# Minibinder variants against a Saprolegniaceae START domain-containing protein

The target was a START domain-containing protein from Saprolegniaceae.

Target sequence: MERYLNRARAESFLMADGQEVEVSVLLRIPAAEAYALWLRQCWGGPALVGATRSSYQGTEKLSVLAPPDQGNESDRIGSVHYELASRGWFFHGYKAMVSFIPDAKNTANTLVVWVVKYDPTQTSIVLCCGGTMLRLLTRNYLKNQLQSLQASP

Starting minibinder sequence: SAREIAEKLVSILERKIKKSSGYEKFMFRVIRDFLVNYLRENGAGSKEDQDAVARFARIMIKILQ

Backbone model:
């Protein structure tokens, strides 16, 4: 049941309409370590479904925690999903999926892929040039956070 | 130029960041960090993106001055 629900959520995320922003980084650590590192840096440590954090748009809530298999081998790609718990200033329907994909060439390395989907609000359309500026700001914000993971020894 | 407008906004944002707290400070940092990367990359991106940055920056300067 839990596995089916998590798969259904990932499929629902992939099929959702809206603006999409994707960033990625290759980390030279295994997927389980990348998953833990991302949670530590972005959520303040190990977390449970329903844990919240503040962002510049409001409160975000973890909705899926699917850790990768242990070690450098994985039958299952690790993933984290989160969403705005409330309407944000610039987003409707903001949701995100972070995937921790072992590098096929060397499973000691991990490709971290961070995708967000949203609809811009009327405020975004007016202040952010029809939503273009919101996309650019969002991409840069996510990219900076992923790049900071590379700077961690 | 778009570069000059972006540089002016960065200067304004740095002052605003020092005097702000909470949500405002976070929002100003997000915008400032974008503009710094944009300037470092010499305004890389499509013409549409560059136009959007310039229009956005002009609006923000008017609001924040």
């Amino acid at each position: 049941m839990e596995r089916y629900l998590n798969r259904a959520r990932a499929e629902s995320f992939l099929m959702a309409d809206g603006q999409e922003v994707e960033v990625s980084v290759l980390l030279r650590i295994p997927a389980a370590e990348a998953y833990a590192l991302w949670l530590r840096q972005c959520w303040g440590g190990p977390a449970l479904v329903g844990a919240t954090r503040s962002s510049y748009q409001g409160t975000e809530k973890l909705s899926v925690l699917a850790p990768p298999d242990q070690g450098n081998e994985s039958d299952r790609i690790g993933s984290v999903h989160y969403e705005l718990a409330s309407r944000g200033w610039f987003f409707h329907g903001y949701k995100a999926m972070v995937s921790f994909i072992p590098d096929a060439k060397n499973t000691a390395n991990t490709l971290v892929v961070w995708v967000v989907k949203y609809d811009p609000t009327q405020t975004s359309i007016v202040l952010c040039c029809g939503g273009t500026m919101l996309r650019l700001l969002t991409r840069n914000y996510l990219k900076n956070q992923l790049q900071s993971l590379q700077a961690s020894p | 130029s778009a570069r000059e407008i972006a540089e002016k906004l960065v200067s304004i944002l740095e002052r605003k960041i020092k005097k702000s707290s909470g949500y405002e400070k976070f929002m100003f940092r997000v915008i400032r960090d974008f503009l710094v990367n944009y300037l470092r990359e010499n305004g890389a991106g499509s013409k549409e993106d560059q136009d959007a940055v310039a229009r956005f920056a002009r609006i923000m300067i008017k609001i924040l001055q």

All structures and effects on binding described here were inferred by computation, not observed in experiments.

1. The binder changes p.Met27Val and p.Phe56Leu were predicted to bind far more weakly than the template (the best design so far, here the starting one). Met27 in binder helix 2 had rested against target Tyr56 and Phe90, and Phe56 in helix 3 against target Met133. Both replacements were smaller and may have left gaps, but the variant had no reliable pose to confirm this.

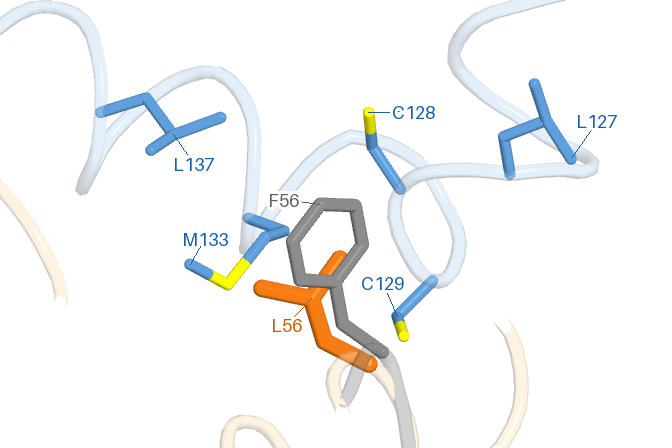
p.Phe56Leu overlaid on the template's pose near target Leu127, Cys129 and Met133, with the old side chain gray, the new one orange and target residues blue. Dashes in these pictures mark polar contacts in a single prediction; only those that persist from model to model count as bonds in the text.

2. With p.Ile31Phe and p.Val53Leu, the design ranked far worse. Ile31 in helix 2 had met target Leu137, and Val53 in helix 3 had met target Met133. No dependable complex emerged; the larger side chains may have crowded this hydrophobic face of the target helix.

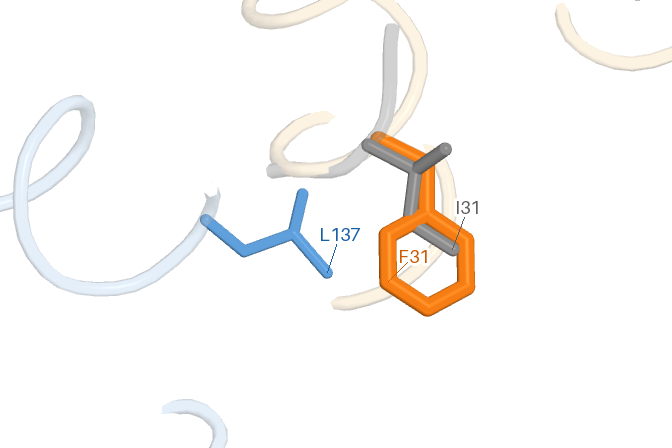
p.Ile31Phe beside target Leu137.

3. The combination of p.Glu24Phe, p.Asp49Glu and p.Ile59Lys was predicted to bind more tightly and became the template. In helix 2, Phe24 lay against target Trp89, where glutamate had made no lasting contact. In helix 3, Glu49 stayed on target Leu136 but lost the aspartate's salt bridge to target Arg135. Lys59 hydrogen-bonded to the backbone of target Val126, whereas isoleucine had only grazed target Leu127. Binder Glu48 also gained a hydrogen bond to target Thr132, while binder Tyr23 lost its Tyr56 backbone bond and Trp89 contact, and binder Ala52 left Cys129. The new aromatic packing and hydrogen bonds plausibly outweighed these losses, though no change was tested alone.

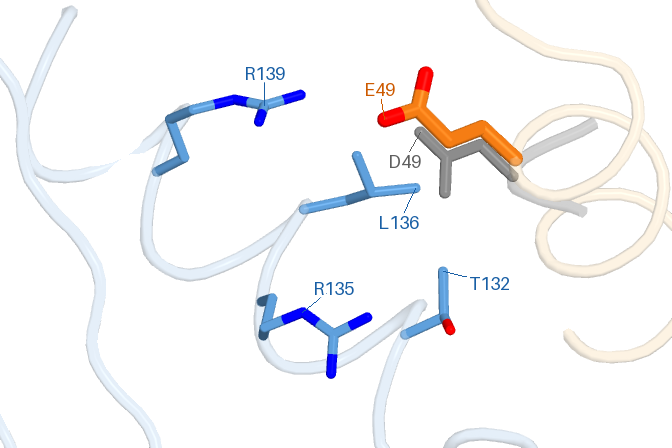
p.Asp49Glu with target Thr132, Arg135, Leu136 and Arg139.

4. A variant carrying p.Phe34Tyr, p.Lys59Ile and p.Met60Ala was expected to be a weaker binder. Tyr34 in helix 2 kept the phenylalanine's contacts with target Met133, Leu136, Leu137 and Asn140, and neither residue at position 60 engaged the target steadily. Restoring Ile59 removed the bond to target Val126. That loss, or a hydroxyl in the largely nonpolar surroundings of position 34, could explain the result.

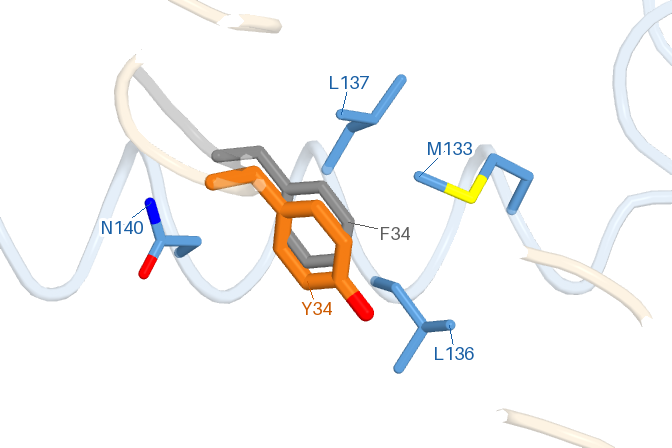
p.Phe34Tyr among target Met133, Leu136, Leu137 and Asn140.

5. Together, p.Phe26His and p.Val30Ala were computed to be favorable and were carried into the template. Both lay in helix 2. Phe26 had touched target Ser55, Tyr56 and Tyr141, whereas His26 sat on the strand residues Ser54 and Ser55. Ala30 kept target Tyr56 but gave up Tyr141. Meanwhile, binder Tyr23 gained hydrogen bonds to the backbones of target Tyr56 and Trp89, and contact with Gly88. The smaller pair may have let the helix settle closer to these loops.

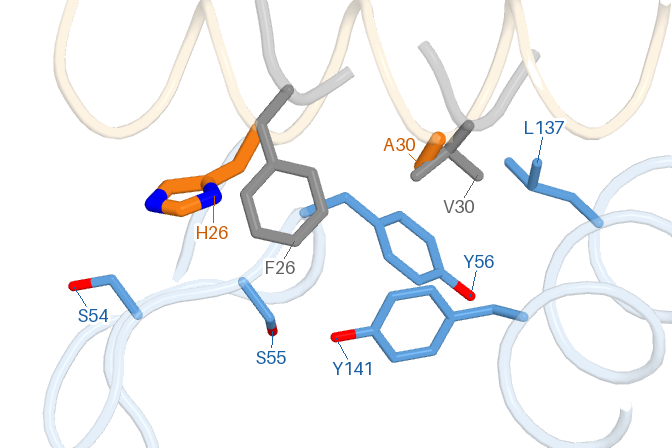
p.Phe26His and p.Val30Ala near target Ser54, Ser55, Tyr56 and Tyr141.

6. Introducing p.His26Gln, p.Arg55Ser and p.Ala57Ser gave a design that ranked far worse. Gln26 touched target Ser55 and Tyr56 instead of Ser54 and Ser55, and binder Tyr23 exchanged target Gly88 for Gln57. In helix 3, Arg55 had reached target Cys128, but the short serine merely brushed Cys129. Position 57 had no steady contact either way. Lost reach at 55 or a shifted fit around 26 may have contributed.

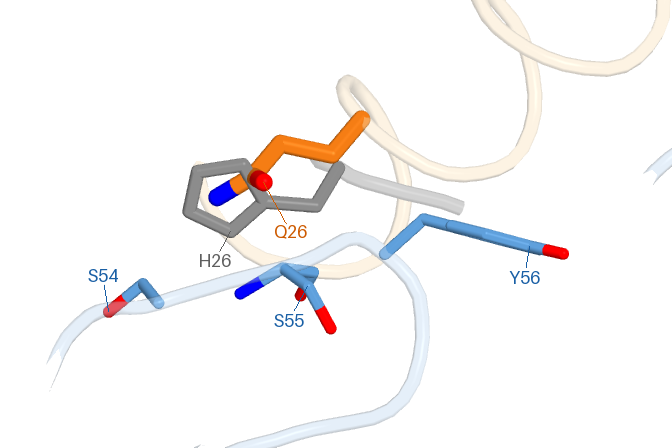
p.His26Gln with target Ser54, Ser55 and Tyr56.

7. The helix 3 changes p.Ala52Met, p.Arg55Gln and p.Met60Gly were computed to be strongly unfavorable. Met52 added target Cys129 and Met133 to the alanine's Thr132 contact, and Gln55 moved from target Cys128 to Cys129. Gly60 lost the contact that Met60 made with target Leu127 in this template. Binder His26 gained Tyr56, but binder Tyr23, Met27 and Glu49 lost Gly88, Trp89 and Leu136, respectively. The extra bulk at 52 may have displaced the binder, and glycine may have loosened the helix.

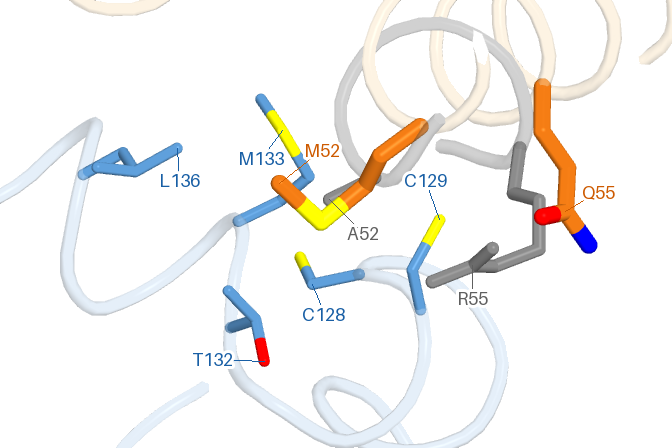
p.Ala52Met and p.Arg55Gln near target Cys128, Cys129, Thr132 and Met133.

8. With p.Tyr23Met, p.Phe24Trp and p.Asn37His, all in helix 2, the design was predicted to bind much more weakly. It could not be placed reliably on the target. Tyr23 had bonded to the backbones of target Tyr56 and Trp89, Phe24 had leaned on Trp89, and Asn37 had only skimmed target Asn140. Methionine lacks tyrosine's ring and hydroxyl, making position 23 a likely contributor.

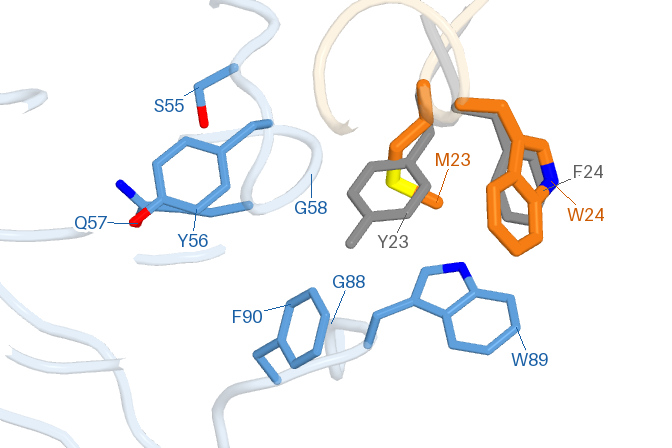
p.Tyr23Met and p.Phe24Trp near target Tyr56, Gly88, Trp89 and Phe90.

9. The pair p.Lys19Glu and p.Val36Leu ranked about the same as the template, which was retained. Neither position 19 in helix 1 nor position 36 in helix 2 held a steady target contact before or after, which probably explains why a charge reversal and a larger side chain made little difference.

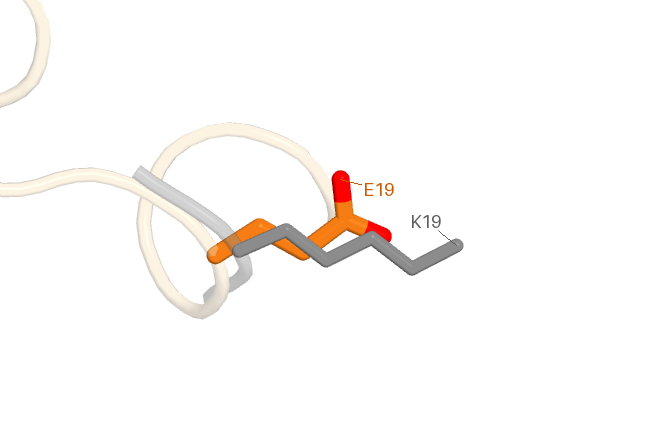
p.Lys19Glu, with no target residue near enough to be drawn.

10. Combining p.Asn37Asp, p.Glu49Gln and p.Val53Phe was expected to give a much weaker binder. Asn37 had been marginal to target Asn140, while Glu49 and Val53 had rested on target Leu136 and Met133. No trustworthy pose was found, so the effects of altered charge and of the added ring could not be separated.

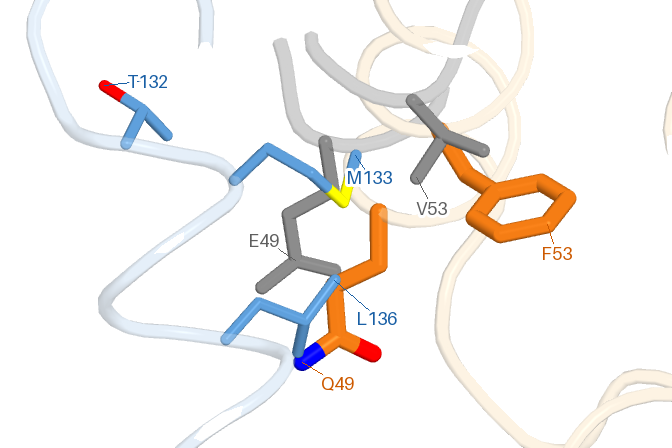
p.Glu49Gln and p.Val53Phe with target Thr132, Met133 and Leu136.

11. On their own, p.Glu49Gln and p.Val53Phe also ranked far worse. The pose was again uncertain, so the change at 37 had not been needed for the drop. Crowding against target Met133 would fit both this result and Leu53 in variant 2, although neutralizing Glu49 beside target Leu136 might also have mattered.

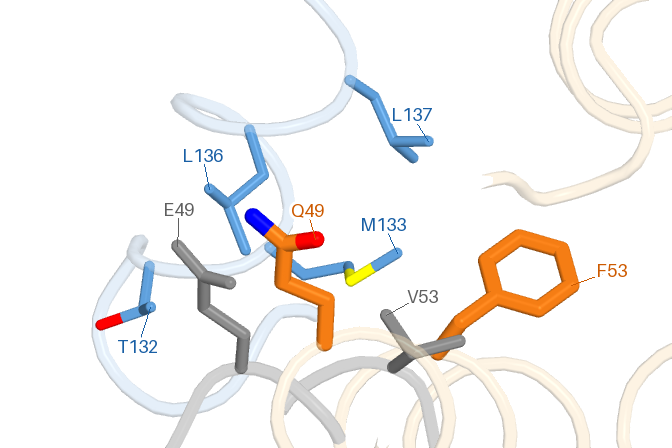
p.Val53Phe and p.Glu49Gln with target Thr132, Met133, Leu136 and Leu137.

12. The set p.Phe34Tyr, p.Glu49Ile and p.Phe56Leu was computed to be highly unfavorable. In the template, Phe34 covered target Met133, Leu136, Leu137 and Asn140, Glu49 met Leu136, and binder Phe56 spanned Leu127, Cys129 and Met133. The variant had no convincing pose. Tyr34 and Leu56 had each appeared in an earlier lower-ranked variant, suggesting that both sites preferred phenylalanine.

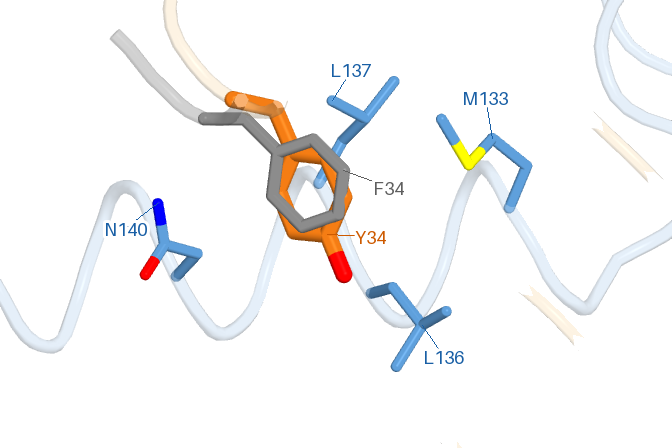
p.Phe34Tyr beside target Met133, Leu136, Leu137 and Asn140.

13. A variant with p.Ile31Val and p.Glu49Phe was predicted to bind far more weakly. Ile31 had bridged target Phe90 and Leu137, a span valine may have been too short to fill. Phe49 replaced a flexible acid beside target Leu136 with a rigid ring. Without a reliable complex, both explanations remained tentative.

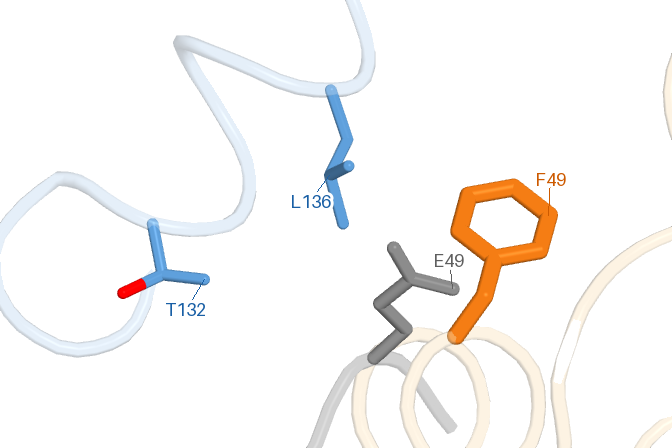
p.Glu49Phe near target Thr132 and Leu136.

14. With p.Tyr23Trp and p.Phe24Leu, the design was expected to be a far weaker binder. Trp23 still touched target Trp89 but lost the tyrosine's backbone hydrogen bonds and its contacts with target Tyr56, Gly58 and Gly88. Leu24 no longer held Trp89, and binder His26 picked up target Tyr56. The loops appeared to need tyrosine's particular shape and hydroxyl, perhaps supported by a ring at 24.

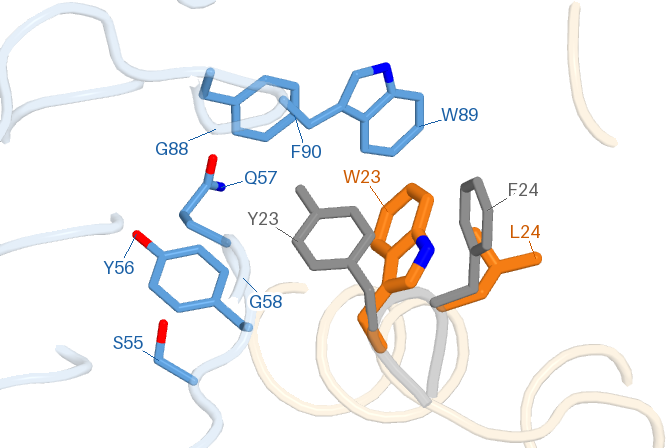
p.Tyr23Trp and p.Phe24Leu near target Tyr56, Gly58, Gly88 and Trp89.

15. The changes p.Tyr23Met, p.Asp33Gly and p.Ile63Leu ranked far worse. Asp33 in helix 2 had scarcely reached target Asn140, and Ile63 in helix 3 had lain on target Leu127. No pose could be trusted. Removing Tyr23 from the target loops was again a plausible cause, though glycine could also have destabilized helix 2.

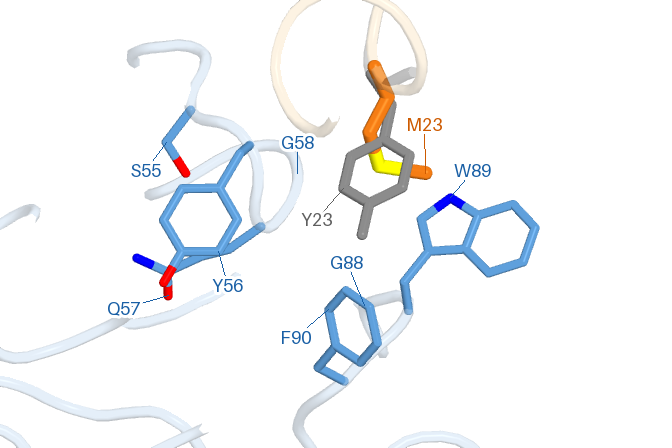
p.Tyr23Met near target Tyr56, Gly58, Gly88 and Trp89.

16. Together, p.Ala30Glu, p.Ala52Arg and p.Lys59Met were predicted to bind much more weakly. The alanines had sat against target Tyr56 and Thr132, respectively, and Lys59 in this template lay along target Leu127 and Cys128. The model gave no dependable arrangement, but long, charged side chains may not have fitted where the alanines had been.

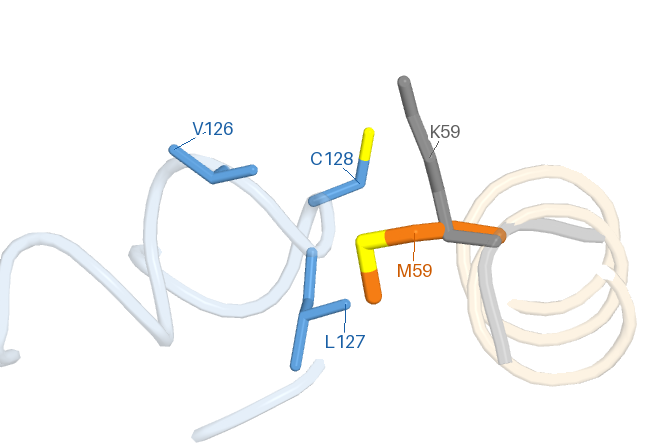
p.Lys59Met overlaid on the template's pose near target Val126, Leu127 and Cys128.

Variant 5 was the best design overall. It carried p.Glu24Phe, p.Phe26His, p.Val30Ala, p.Asp49Glu and p.Ile59Lys, ranked far better than the starting design and had a confidently predicted interface.

Final sequence: SAREIAEKLVSILERKIKKSSGYFKHMFRAIRDFLVNYLRENGAGSKEEQDAVARFARKMIKILQ

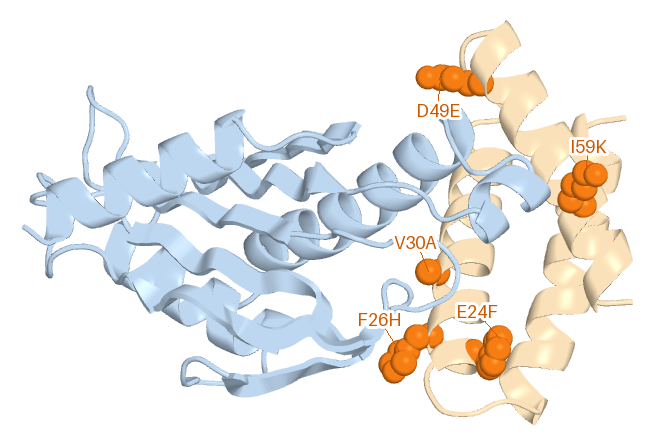
The whole final complex, with the target pale blue, the binder pale orange and side chains that differ from the start as orange spheres.

Because changes were always combined, preferences at single positions remained inferences. At the target's loops, the predictions favored binder Tyr23 bonding to the Tyr56 and Trp89 backbones, Phe24 on Trp89, and Met27 on Trp89 and Phe90. Nearby, they favored His26 against the target's serines and a small Ala30 against Tyr56.

Along the target's helical surface, they favored closely fitted hydrophobic side chains: binder Ile31 and Phe34 at Leu137, Val53 and Phe56 at Met133, and Met60 and Ile63 at Leu127. Binder Glu48 bonded to Thr132, Glu49 rested on Leu136, and the long Arg55 and Lys59 reached Cys128. The predictions argued against replacing Tyr23, Phe34 or Phe56, enlarging positions 30, 52 or 53, resizing Ile31, removing the acid at 49, or putting glycine into the binding helices.